# Substitutions in a minibinder against a SAM domain-containing protein

The target was a SAM domain-containing protein from Euteleostomi.

Target sequence: METKANGSMETKSTVENGQLPDPAHWAVADVVNYFKATGFEEQANAFKDQEIDGKSLLLMTRNDVLTGLSIKLGPALKIYEYHVKPLQTQHLKSNAS

Starting minibinder: SLSMKERMILMLQELYETYKNEFIEDFSKNVFESKEDRAFMFKVYTEVLIEVLEEIRALKLSN

The predicted pose of the binder on its target:
């Protein structure tokens, strides 16, 4: 019996299944790597600059994303609607029971 | 010397103009990956613009 399934595979396949990871224990570097992997490489630096870890990501309001990261509105809306909001929603559903 | 309320209104007006200009730029350049993405982004951009205008209106009507 082998339990070494921790391999750091490309994150794209996980996102493609429609299942989102749970960011609750992410360090800042994990948050940055997530946004780089999902097509927001330029904006990922804003998360690093604001030291946003996974717990912070789960607490961000929409306005925190739209106005708190000093990024343009279009990318910010995509980040919020496609990633921050779904990650928060899935985390809340997973912990509702 | 503007009041706190007047300063908040001016800040929101500036935000509205910034967002409006970014909306116009993105849609005129069609920076979207698909027709469905463009339609969704049109909805969420316009919702944000309306929300900023409603905040301005609420401040102007408050005591």
């Amino acid at each position: 019996m082998e339990t070494k399934a921790n391999g750091s595979m490309e994150t794209k396949s996980t996102v493609e299944n429609g299942q989102l990871p749970d960011p609750a224990h992410w360090a800042v570097a994990d948050v940055v790597n997530y946004f780089k992997a999902t097509g927001f490489e330029e904006q990922a630096n804003a998360f690093k600059d604001q030291e946003i870890d996974g717990k912070s990501l789960l607490l961000m309001t929409r306005n925190d994303v739209l106005t708190g990261l000093s990024i343009k509105l279009g990318p910010a809306l995509k980040i919020y609607e496609y990633h921050v909001k779904p990650l928060q929603t899935q985390h809340l559903k997973s912990n509702a029971s | 010397s503007l009041s706190m309320k007047e300063r908040m209104i001016l800040m929101l007006q500036e935000l509205y103009e910034t967002y409006k200009n970014e909306f116009i730029e993105d849609f005129s350049k069609n920076v979207f990956e698909s027709k469905e993405d463009r339609a969704f982004m049109f909805k969420v951009y316009t919702e944000v613009l309306i929300e900023v205008l409603e905040e301005i209106r609420a401040l102007k009507l408050s005591n």

Every structure and every effect on binding described here came from computational prediction, and none was measured.

## 1. E22I+F32M+E51L

The first variant, E22I+F32M+E51L, had far lower predicted affinity than the starting design, our initial template. In that template, E22 on the binder's first helix lay against target K72 and hydrogen-bonded to the backbone of target L73. On the second helix, E51 formed a salt bridge with target R62, while F32, in a loop, only grazed target K78.

Isoleucine and leucine cannot make those polar bonds, which may be why the variant could not be placed reliably on the target. With three substitutions at once, no single one could be blamed.

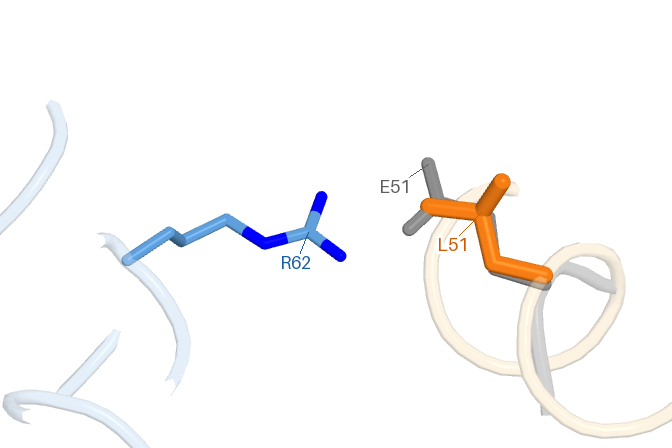
E51L near target R62, with the variant laid onto the template's pose; in close-ups the old side chain is gray, the new one orange and target residues blue. These views use one predicted model apiece and draw its polar contacts as dashes; a bond that most other predictions lack is treated as absent in the text.

## 2. Y19I

Y19I, on its own, came out far behind in the prediction. The tyrosine, on the binder's first helix, had rested against target L73, and with isoleucine no dependable binding arrangement emerged. Notice that isoleucine is thoroughly hydrophobic, so that property alone was not enough. The shorter, branched side chain probably lacked the reach and broad face of an aromatic ring.

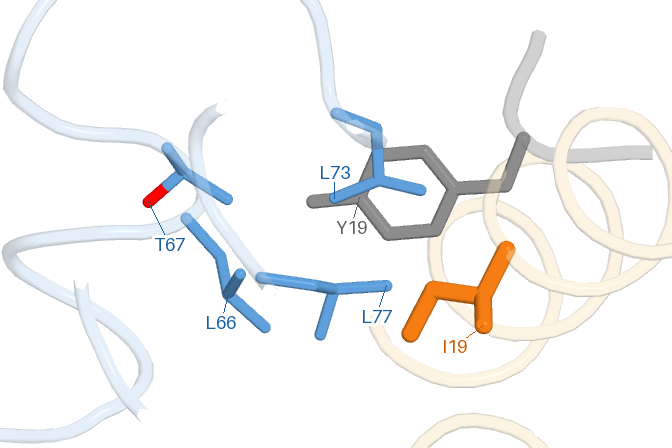
Y19I beside target L66, T67, L73 and L77.

## 3. M41L

With M41L, predicted affinity was lower than the template's. From the binder's second helix, M41 had fitted against target G74, L77 and K78. Leucine is similar in size, but it branches where methionine is slender and flexible, and it may have suited that surface less well. The variant's placement was too uncertain to confirm this.

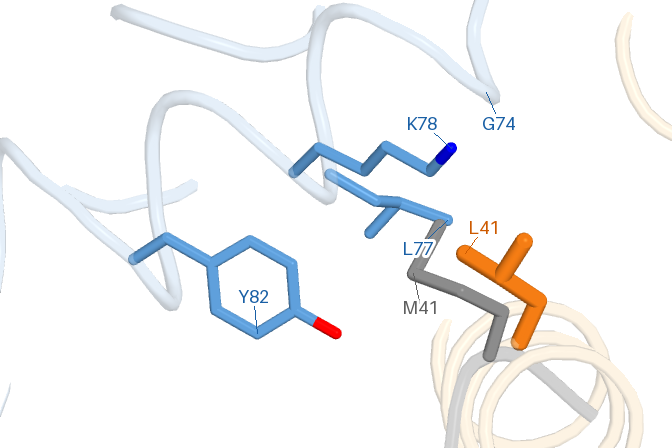
M41L with target G74, L77, K78 and Y82.

## 4. D37W

D37W put the design far behind in the prediction. The aspartate, on the binder's second helix, had made a salt bridge with target K78 and a hydrogen bond to target Y82. Tryptophan removed the charge and added a bulky ring. Either could have done the damage, and there was no trustworthy model of the complex to tell them apart.

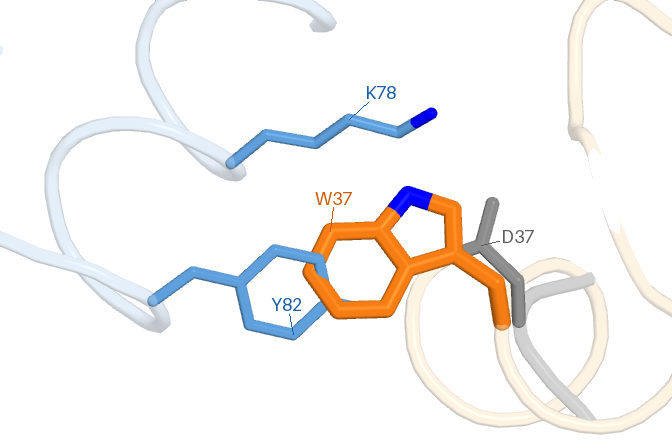
D37W near target K78 and Y82, with the variant overlaid on the template's pose.

## 5. E22S+M41L+Y45F

Next came E22S+M41L+Y45F, whose predicted affinity was far lower. Y45, on the binder's second helix, had covered target L73, G74 and L77 and hydrogen-bonded to the G74 backbone. Phenylalanine kept the ring without the hydroxyl, and serine was probably too short to reach the target's L73 backbone as E22 had.

The binding geometry was left unresolved. Recall that M41L had already been unfavorable alone; the other substitutions seemed to add to the cost, in unknown shares.

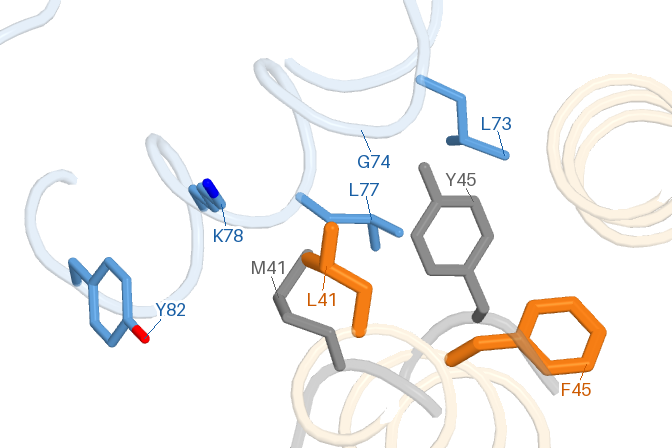
M41L and Y45F among target L73, G74, L77, K78 and Y82.

## 6. E22P+F32M+E51D

E22P+F32M+E51D also fell far behind in the prediction, with no clear docking position. Proline removed the side chain that had bonded to the backbone of target L73, and it may have distorted the binder's first helix. Aspartate kept the charge of binder E51, but with less reach toward target R62. These effects could not be separated from each other or from the loop substitution.

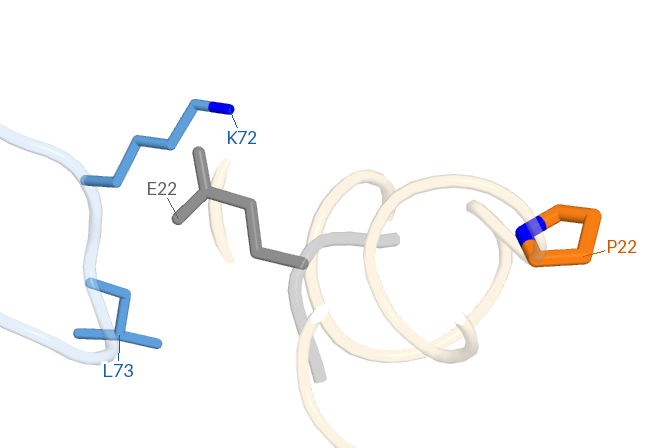
E22P near target K72 and L73, with the variant placed on the template's pose.

## 7. E22L+D26S+F40N

Predicted affinity was far lower for E22L+D26S+F40N. In the template, D26 on the first helix had only brushed target G74, and F40 on the second had leaned on target E81 and Y82. The variant's own contacts could not be read with confidence. Losing the hydrogen bond from binder E22 was one plausible cause, but once again that position had changed in company with others.

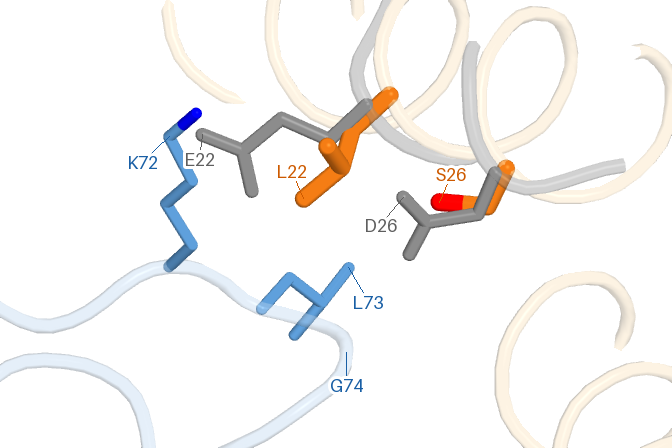
E22L and D26S near target K72, L73 and G74, with the variant overlaid on the template's pose.

## 8. V44L

V44L came out far ahead in the prediction. Valine, on the binder's second helix, had touched target L77 and E81, and leucine touched the very same residues. So what had changed? Leucine is longer by a carbon, and it likely filled the space against target L77 and the nonpolar stem of E81 more snugly.

The gain came even though the hydrogen bond from binder D37 to target Y82 disappeared in this model. The variant became the template.

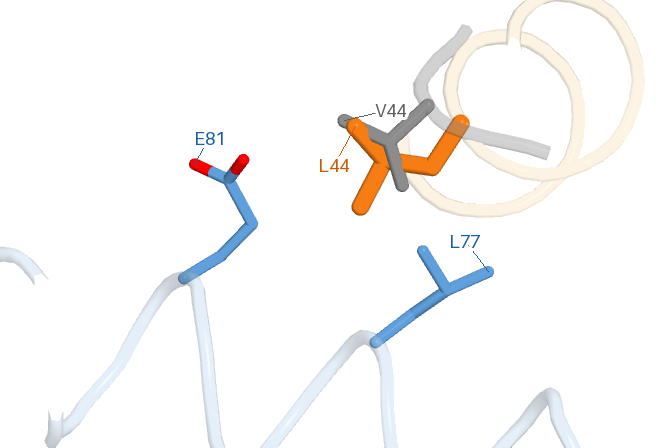
V44L against target L77 and E81.

## 9. M8R+Y19W+E33D

Added to the new template, M8R+Y19W+E33D gave higher predicted affinity. Binder Y19 had been resting on target L73 and, in this template, hydrogen-bonding to the backbone of target L66. Tryptophan gave up that bond and spread its larger ring system across target L66, T67 and L73.

Binder positions 8, in the first helix, and 33, in the loop, had no consistent contact with the target before or after. That made tryptophan the likeliest contributor, although no variant isolated it. All three substitutions joined V44L in the template.

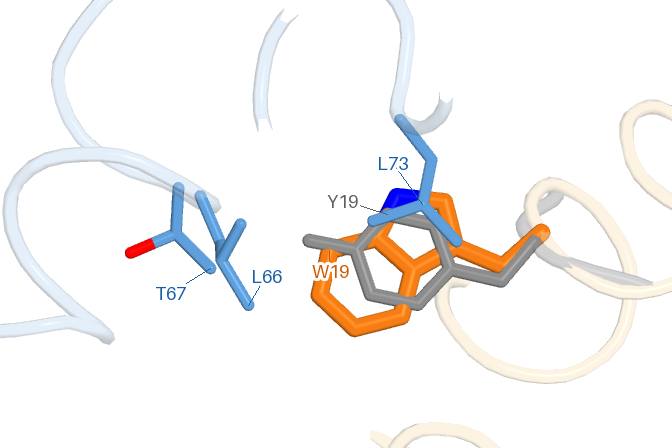
Y19W against target L66, T67 and L73, with the old binder laid onto the new pose.

## 10. F40K

F40K left predicted affinity about the same, and the template was kept. The binder's phenylalanine had contacted target E81 and Y82, whereas lysine contacted only Y82. Its long carbon chain may have stood in for part of the ring, while its positive charge formed no salt bridge with target E81.

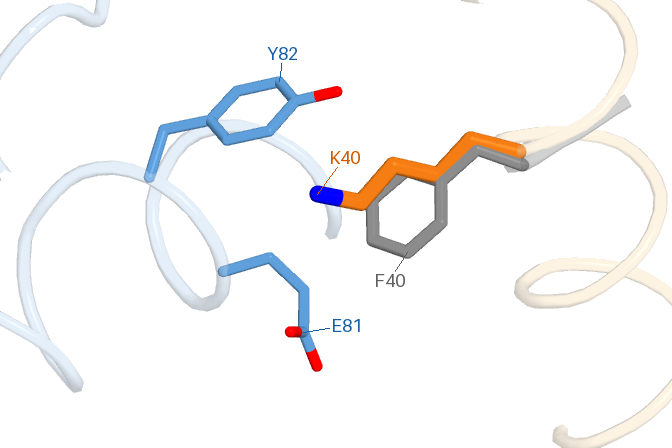
F40K beside target E81 and Y82.

## 11. V48D

V48D came out behind the template in the prediction. Valine, on the binder's second helix, had sat against target L73. Aspartate instead formed a salt bridge with target R62, which sounds attractive until we look at binder E51: its own bridge to R62 was gone. In effect, the design had swapped one salt bridge for another and surrendered a hydrophobic contact, which probably explained the setback.

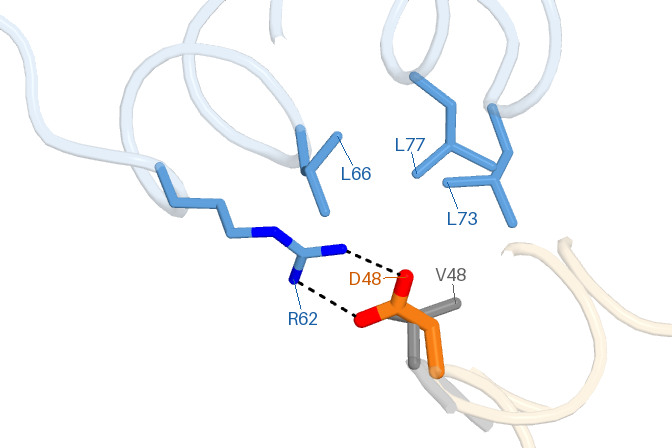
V48D with target R62, L66, L73 and L77.

## 12. E22Q

The prediction put E22Q about level with the template, so it was not carried forward. Glutamine lay against target K72 and hydrogen-bonded to the backbone of target L73, just as glutamate had. Here was binder position 22 changed by itself, and its negative charge appeared dispensable when length and hydrogen bonding were preserved.

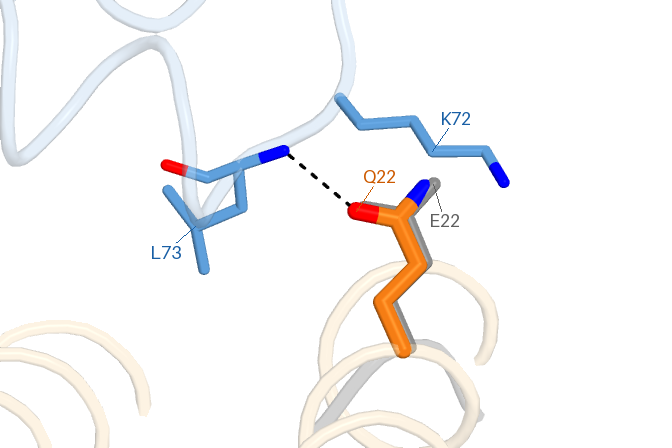
E22Q beside target K72 and L73.

## 13. W19Q+F40A+L44F

W19Q+F40A+L44F had far lower predicted affinity and yielded no credible arrangement of the complex. Glutamine removed the broad ring that had covered target L66, T67 and L73, and alanine removed the one beside target E81 and Y82. Phenylalanine, meanwhile, may have crowded the space that leucine had filled at target L77 and E81. Lost packing, excess bulk or both could have been responsible.

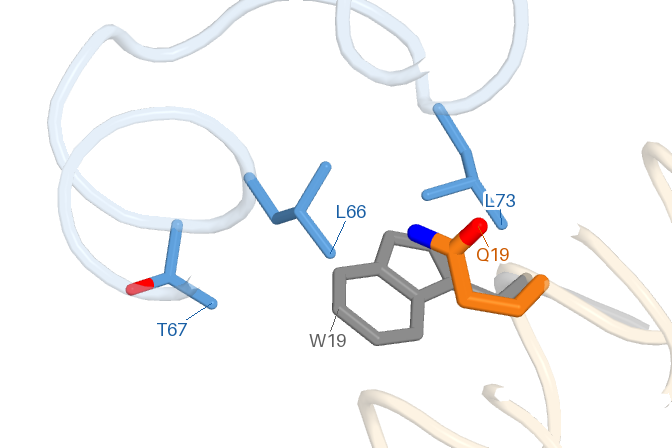
W19Q near target L66, T67 and L73, with the variant placed on the template's pose.

## 14. F40I

F40I made little difference to predicted affinity, and the template stood. Where the binder's phenylalanine had met target E81 and Y82, isoleucine made only glancing contact with Y82. Giving up that much packing at no evident cost suggested that this ring contributed little.

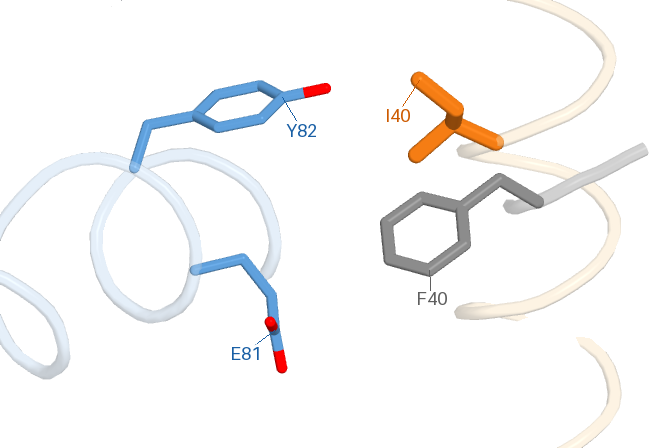
F40I beside target E81 and Y82.

## 15. F40Y

F40Y came out roughly even in the prediction and was not adopted. Tyrosine kept the contact with target Y82 and added a hydrogen bond to target E81. Why was there no gain? Such a bond competes with bonds to water, so its net worth may have been small, in keeping with the tolerance of this binder position for lysine and isoleucine.

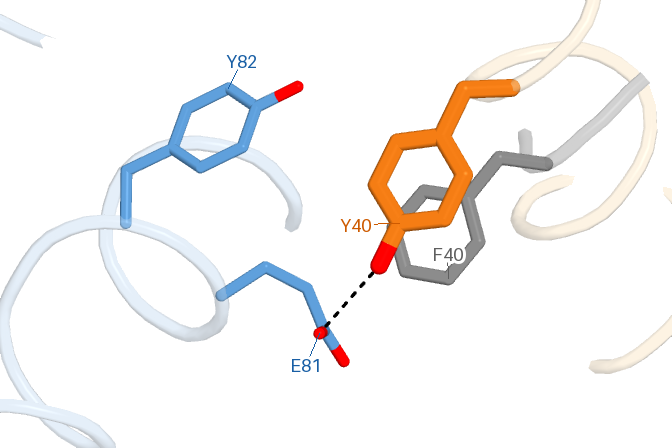
F40Y with target E81 and Y82.

## 16. D26P

With D26P, predicted affinity was far lower, and the binder had no well-defined place on the target. The aspartate had only skimmed target G74, so its contacts did not explain the result. The likelier cause lay within the binder's first helix: proline lacks the backbone amide hydrogen that a helix relies on, and a kink could have displaced W19 and E22.

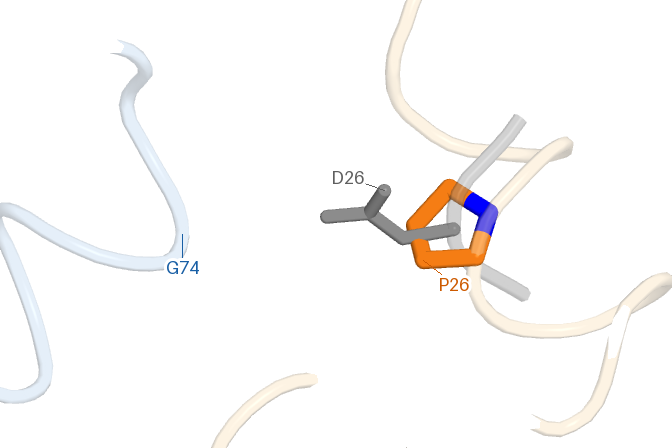
D26P near target G74, with the variant overlaid on the template's pose.

## 17. D26G+Y45F+E51I

D26G+Y45F+E51I landed far behind in the prediction, without a reliable bound structure. Phenylalanine lacked the hydroxyl for bonding to the backbone of target G74, isoleucine could not form the salt bridge with target R62, and glycine may have loosened the binder's first helix. Each was a plausible liability, but none was tested alone.

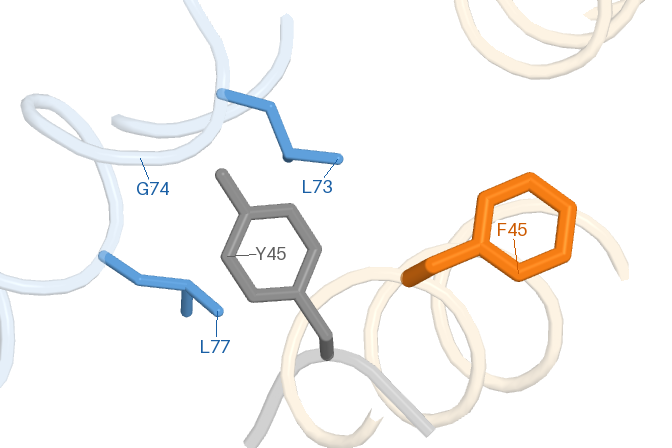
Y45F against target L73, G74 and L77.

## 18. L44H

L44H lowered predicted affinity. Histidine kept leucine's contacts with target L77 and E81 and added a hydrogen bond to E81, while binder V48 gained a contact with target L66. The contacts alone therefore did not account for the decline. A flat, polar ring was probably a poorer match for target L77 than leucine, and costlier to remove from water.

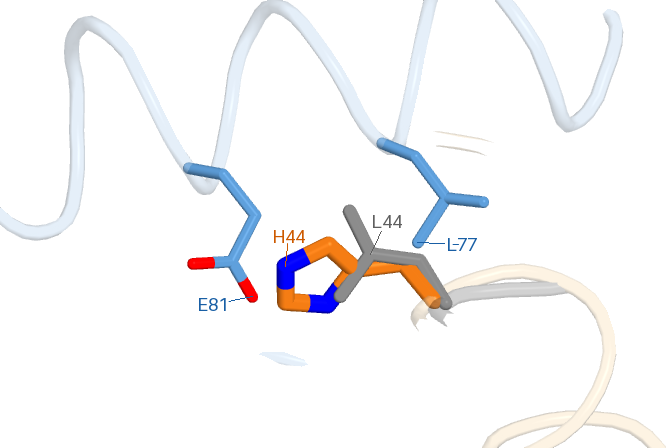
L44H against target L77 and E81.

## What the predictions favored

The best design overall was variant 9, which carried M8R+Y19W+E33D+V44L relative to the start. Its predicted affinity was far higher than the starting design's, and its interface was modelled with confidence.

Final sequence: SLSMKERRILMLQELYETWKNEFIEDFSKNVFDSKEDRAFMFKLYTEVLIEVLEEIRALKLSN

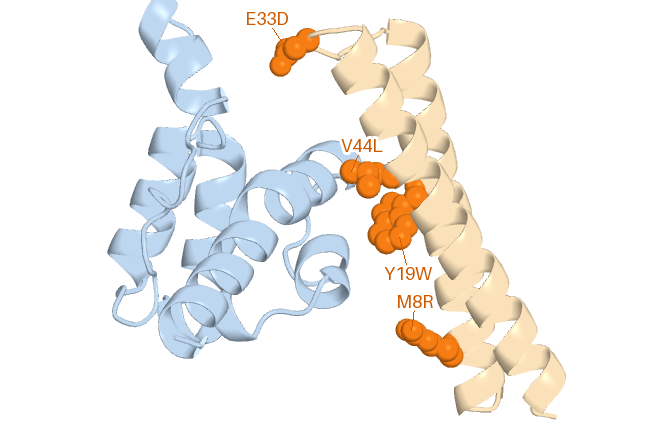
The whole final complex, with the target pale blue, the binder pale orange and the side chains that differ from the start as orange spheres.

So what did this target want? The predictions favored close hydrophobic packing around target L73, G74 and L77. The clearest preference was at binder position 44, where leucine beat both valine and histidine. Binder position 19 favored a large aromatic side chain, probably tryptophan most of all, while methionine did better than leucine at 41, and valine better than aspartate at 48.

Around that core, the favored design paired binder D37 with target K78 and Y82, and binder E51 with target R62. Binder Y45 and E22 hydrogen-bonded to the target's backbone, with glutamine serving about as well at 22. The case for keeping Y45, E51 and a long polar residue at 22 rested on modelled contacts and combined substitutions, so it was less certain. Binder position 40 was permissive, accepting lysine, isoleucine or tyrosine.

The predictions argued against proline in the binder's first helix, against replacing the acid at 37 with a bulky ring, and against trading a well-fitted hydrophobic side chain at 44 or 48 for a new polar bond.